The target is an NADH dehydrogenase-like protein from Sordariomycetes.

Target sequence: MSGRYAFAKGVKELRFLFCQTSQHSAEARSFLNRAYPIMKKHNPTIPILLREAQGTIPRVYARYAEFGREKMESLEGLTDKQIEETVAKLVKTEGA

Starting nanobody, numbered sequentially along the chain: EVQLVESGGGLVQAGGSLRLSCVASGIILHSFMNAWYRQPPGNERDWVATIMGSIMFYADSVKGRFTVSRDNAKNTLYLQMNSLEPEDTATYYCWDERHNIWGQGTLVTVSS

All structures and effects on binding here are computed predictions, untested by experiment.

The first trial puts E97D in the binder, and the result is likely on par with the starting design, our initial baseline. In the CDR3 loop, Glu97 rests against the target's Leu49, whereas the shorter Asp97 forms a salt bridge with the target's Arg51. The two contacts may be worth about the same, and Glu97 stays.

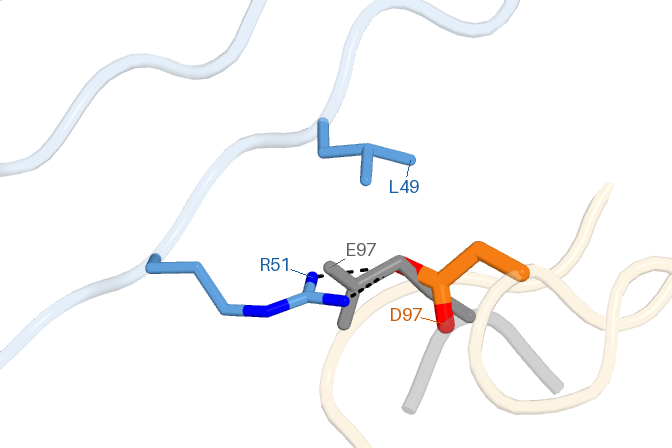
E97D beside target Leu49 and Arg51, with the old side chain in gray, the new one in orange and target residues in blue. Dashes in these pictures mark polar contacts in a single prediction; the discussion ignores those that don't recur across predictions.

With Y58F in place, predicted binding stays level. This CDR2 residue only grazes the target's Pro37 with or without its hydroxyl, so the group seems to add little. The baseline keeps Tyr58.

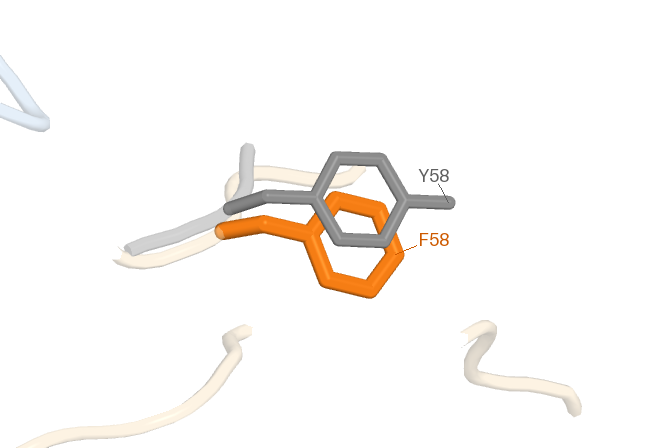
Y58F, with no target residue close enough to draw.

For binding to the target, M33Q is predicted to be beneficial. Met33 in CDR1 lies against the target's Leu49 and Leu50. Gln33 keeps the Leu50 contact and hydrogen-bonds to the target's Tyr36 and the backbone of Ile48 and Leu50. An amide can both donate and accept hydrogen bonds, which probably suits this strand's available backbone better than a greasy methionine does. Elsewhere, binder Ile55 and Trp95 gain contacts with target Phe18 and Thr45, while binder Phe57 loses target Pro37. M33Q joins the baseline.

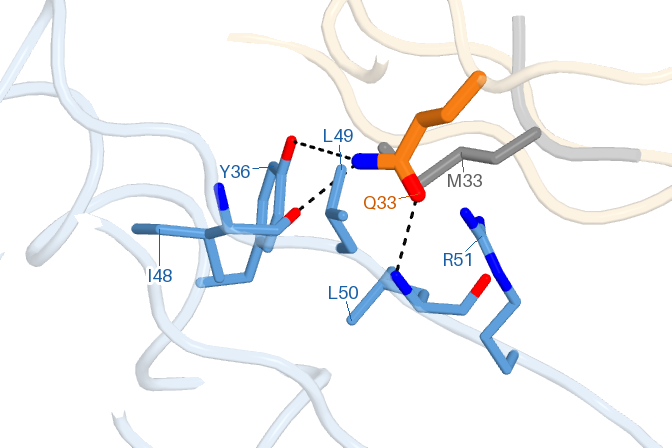
M33Q among target Tyr36, Ile48, Leu49, Leu50 and Arg51.

T50I likely makes a far poorer binder than the baseline. Thr50 in CDR2 sits against the target's Tyr36 and hydrogen-bonds to it. Isoleucine removes the hydroxyl and adds bulk, either of which could spoil the fit. The variant cannot be placed reliably on the target, so its contacts are unknown, and it is dropped.

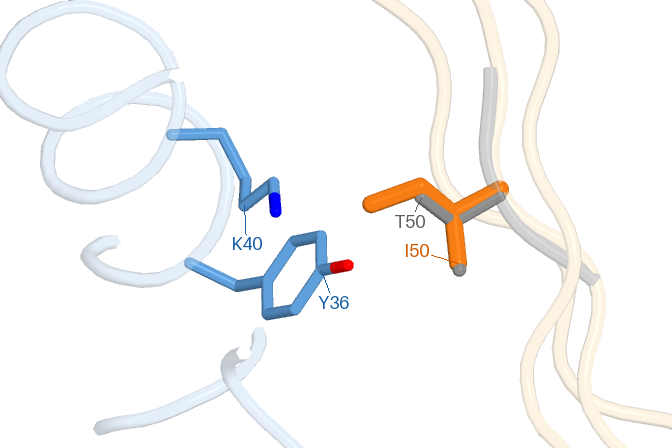
T50I laid onto the earlier design's pose, near target Tyr36 and Lys40.

With Q33S, T50P and F57I in place, predicted binding falls sharply. All three original residues touch the target's Tyr36, and Phe57 in CDR2 also covers its Leu32, Asn33 and Leu50. No trustworthy binding arrangement emerges for the variant. Serine may be too short, proline lacks a hydroxyl and isoleucine has no flat ring, but the blame cannot be divided among them. None is kept.

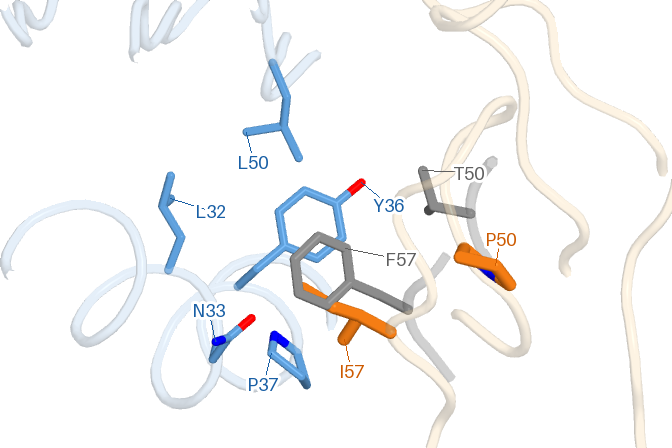
F57I and T50P laid onto the earlier design's pose, with target Leu32, Asn33, Tyr36, Pro37 and Leu50.

For binding, N100A is predicted to be neutral. Asn100 in CDR3 only brushes the target's Thr45, and alanine makes no lasting contact. Binder Met52 and Trp95 also lose their hold on target Leu50 and Thr45, at little apparent cost. The baseline is unchanged.

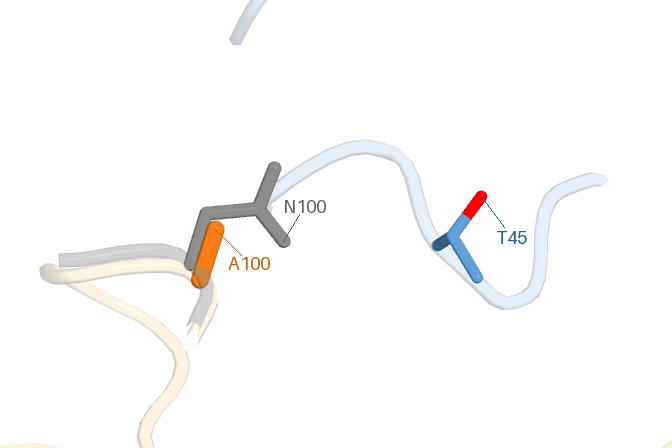
N100A beside target Thr45.

Together, I55V, Y58I and W95Y give a binder likely on par with the baseline. Ile55 leans on the target's Phe18 and Gln20, and Trp95 on its Thr45, while their smaller replacements only skim the surface. Position 58 loses its faint touch on target Pro37. These contacts seem to carry little weight here, and the mutations are set aside.

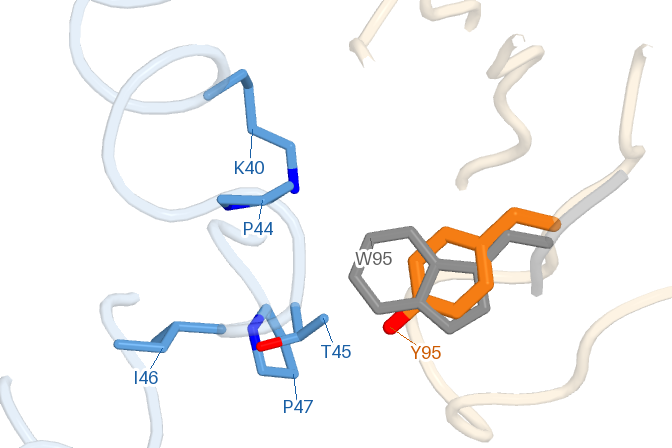
W95Y near target Lys40, Pro44, Thr45, Ile46 and Pro47.

With Q33L, T50I and F57Y in place, expected binding drops steeply, and the modeled complex is too uncertain to read. The mutations remove both side chains that hydrogen-bond to the target's Tyr36 and add a hydroxyl to the ring beside it. T50I was very damaging alone and could account for the result, so this rejected variant says little about the other two.

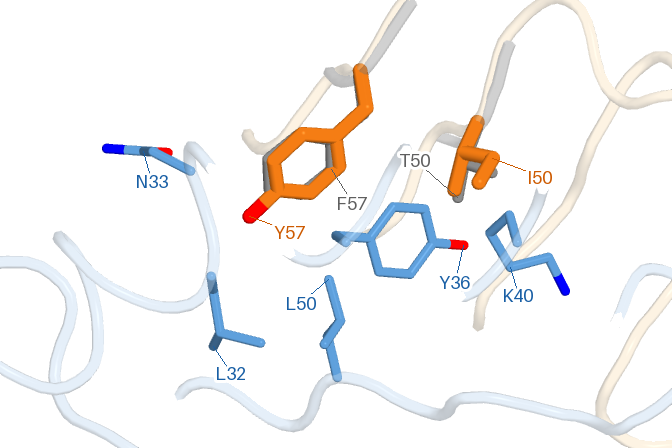
F57Y and T50I laid onto the earlier design's pose, with target Leu32, Asn33, Tyr36, Lys40 and Leu50.

For binding to the target, N100R is computed to be beneficial. Where asparagine hardly reached the target's Thr45, arginine hydrogen-bonds to that residue's backbone and lies against Pro47 in the same loop. Since alanine made no difference, the gain plausibly comes from arginine's long reach and polar tip. Meanwhile, binder Ile55 takes over from Met52 in contacting target Leu50. N100R is carried forward.

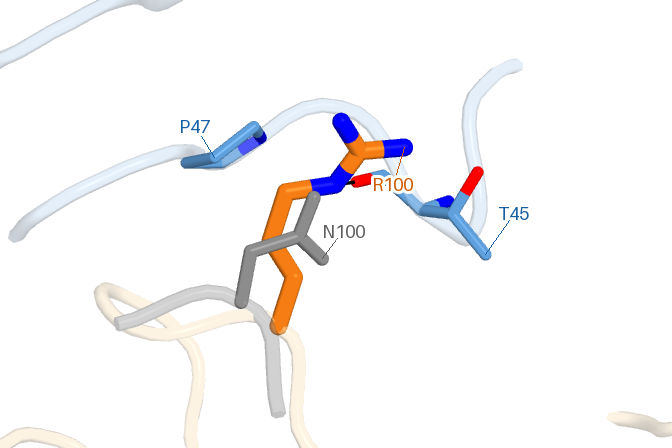
N100R beside target Thr45 and Pro47.

Putting I28P, M52F and I55M in the nanobody likely makes it a better binder than the baseline. Met52 only grazed the target's Leu50 and Arg51, but Phe52 presses against both, along with Phe18, Gln20 and Glu52. Met55 keeps the target's Phe18 and trades Gln20 and Leu50 for Arg29. Position 28 in CDR1 makes no stable contact either way.

The binder also shifts on the target. Its Ser54 backbone gains a hydrogen bond to target Gln20 and its Phe57 regains Pro37, while its Tyr37 and Trp95 let go of Pro44 and Thr45. A broad aromatic ring filling a loosely covered patch is an appealing explanation, but no mutation here is tested alone. All three enter the baseline.

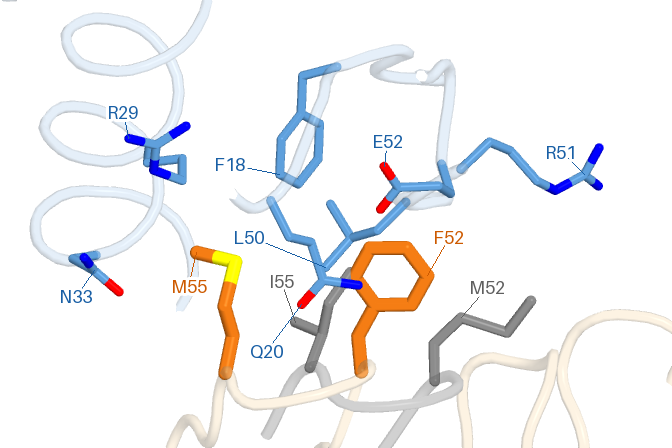
I55M and M52F among target Phe18, Gln20, Arg29, Leu50, Arg51 and Glu52.

With R98D in place, modeled binding holds steady. Arg98 in CDR3 sits near the target's Arg51, another positive charge, and aspartate turns that pairing into a salt bridge. This looks favorable on paper, so the contacts do not explain the flat result. Arg98 remains.

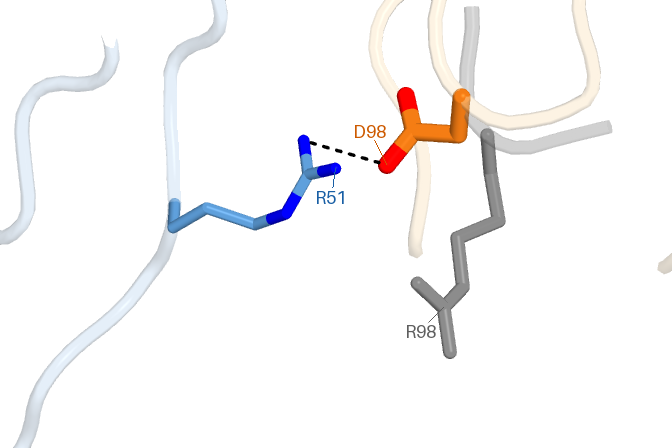
R98D beside target Arg51.

For binding, S54G is expected to be neutral. This CDR2 residue hydrogen-bonds to the target's Gln20 through its own backbone, and glycine does the same, which suggests that the side chain is dispensable. The baseline retains serine.

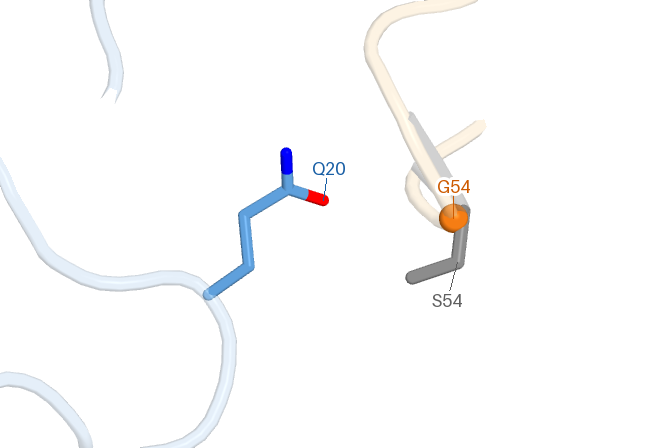
S54G beside target Gln20.

F32L leaves the binder likely on par with the baseline. Although it is next to Gln33 in CDR1, position 32 has no persistent contact with the target as either residue. The mutation is not adopted.

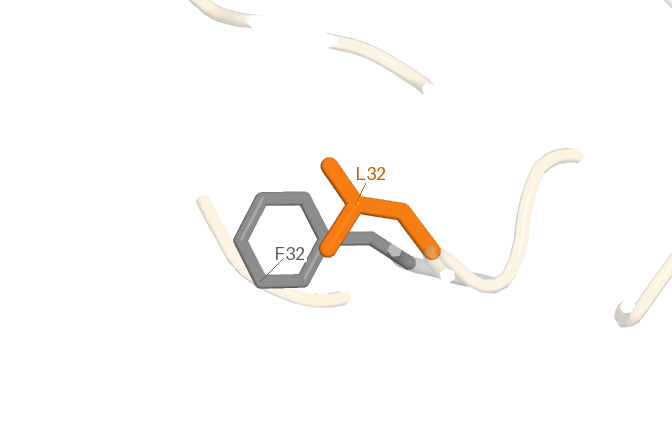
F32L, with no target residue near enough to show.

With N34L in place, predicted binding stays about the same. Neither side chain at this CDR1 position engages the target. Binder Glu97 does gain a salt bridge to target Lys40 and a hydrogen bond to the backbone of Ile48, but these bring no evident benefit, and Asn34 stays.

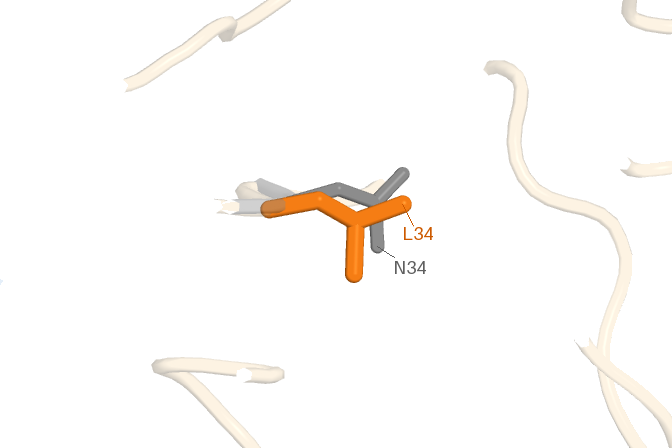
N34L, with no target residue within drawing range.

For binding to the target, the combination of L29S, S54G and M56T is predicted to be neutral. Positions 29 and 56 make no steady contact before or after, and Gly54 preserves the backbone bond to target Gln20. Elsewhere, binder Tyr37 picks up target Pro44, and Glu97 picks up Lys40 and Pro47, while binder Phe52 and Met55 lose Gln20 and Arg29. The gains and losses may cancel, and the baseline stands.

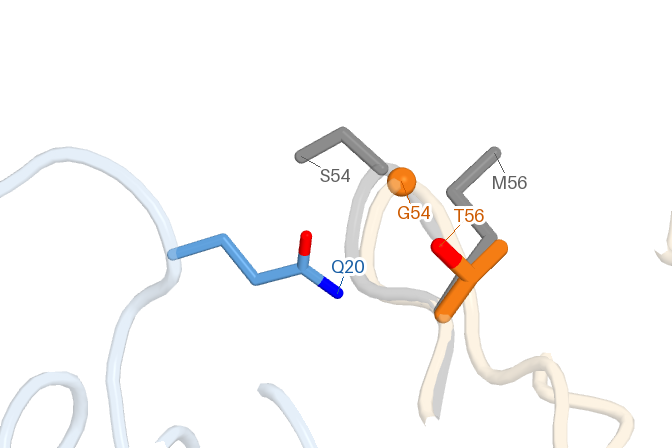
S54G and M56T near target Gln20.

H30M gives a binder that likely matches the baseline. Neither histidine nor methionine at this CDR1 position holds on to the target. An extra hydrogen bond from binder Ser54 to target Gln20 makes no clear difference, and His30 is kept.

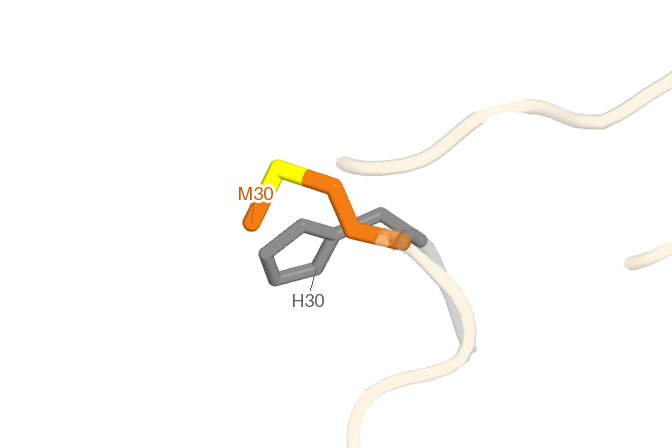
H30M, with no target residue close enough to appear.

With Q33F, F52Y and M55L in place, predicted binding falls. Phe33 cannot make glutamine's hydrogen bonds and only brushes the target's Leu50. The binder shifts, and Tyr52 leaves most of the patch that Phe52 covered to settle against target Tyr36, Leu49 and Leu50, with a hydrogen bond to the Ile48 backbone. Leu55 keeps target Phe18 but swaps Arg29 for Glu52, and binder Phe57 loses target Pro37. Losing the Gln33 network is a plausible cause, though the three effects cannot be separated. The variant is dropped.

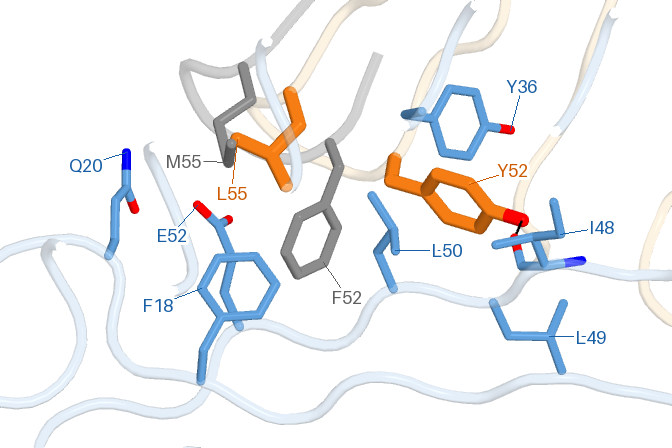
F52Y and M55L among target Phe18, Tyr36, Ile48, Leu49, Leu50 and Glu52.

For binding, L29S alone is computed to be neutral. This CDR1 position has no stable target contact as leucine or serine. Binder Tyr37, Ser54 and Glu97 gain polar contacts with target Pro44, Gln20 and Lys40, respectively, without an apparent payoff. Leu29 stays.

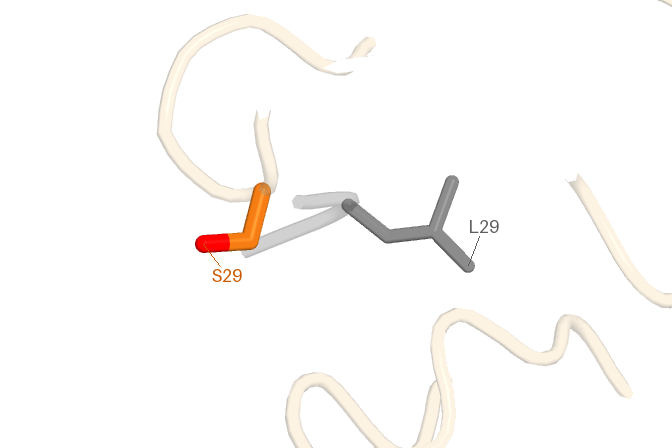
L29S, with no target residue close enough to draw.

The best design overall carries I28P, M33Q, M52F, I55M and N100R. It is predicted to bind far better than the starting nanobody, and its interface is modeled with confidence.

Final sequence: EVQLVESGGGLVQAGGSLRLSCVASGIPLHSFQNAWYRQPPGNERDWVATIFGSMMFYADSVKGRFTVSRDNAKNTLYLQMNSLEPEDTATYYCWDERHRIWGQGTLVTVSS

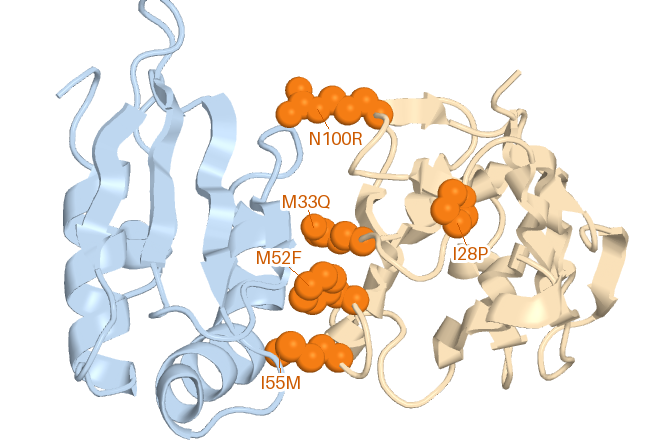
The whole final complex, with the target in pale blue, the binder in pale orange and side chains that differ from the start as orange spheres.

The predictions favor a binder centered on the target's helix residue Tyr36 and the strand from Ile48 to Leu50. Glutamine at binder position 33 links the two with hydrogen bonds, and a small, hydroxyl-bearing threonine at 50 also bonds to Tyr36. Around this polar core, the binder's aromatic Trp47 and Phe57 cover the helix, and its Tyr37 bonds to target Lys40.

Phenylalanine at 52 and methionine at 55, favored as a set with Pro28, supply hydrophobic bulk around the target's Phe18. A long, polar arginine is favored at 100, although its loop contacts are not among the firm ones in the final complex.

The changes to avoid are isoleucine at 50 and combinations that strip the hydrogen bonds from positions 33 or 50. Little is predicted to come from changing binder positions 29, 30, 32, 34 or 58, or from adding a salt bridge to the target's Arg51.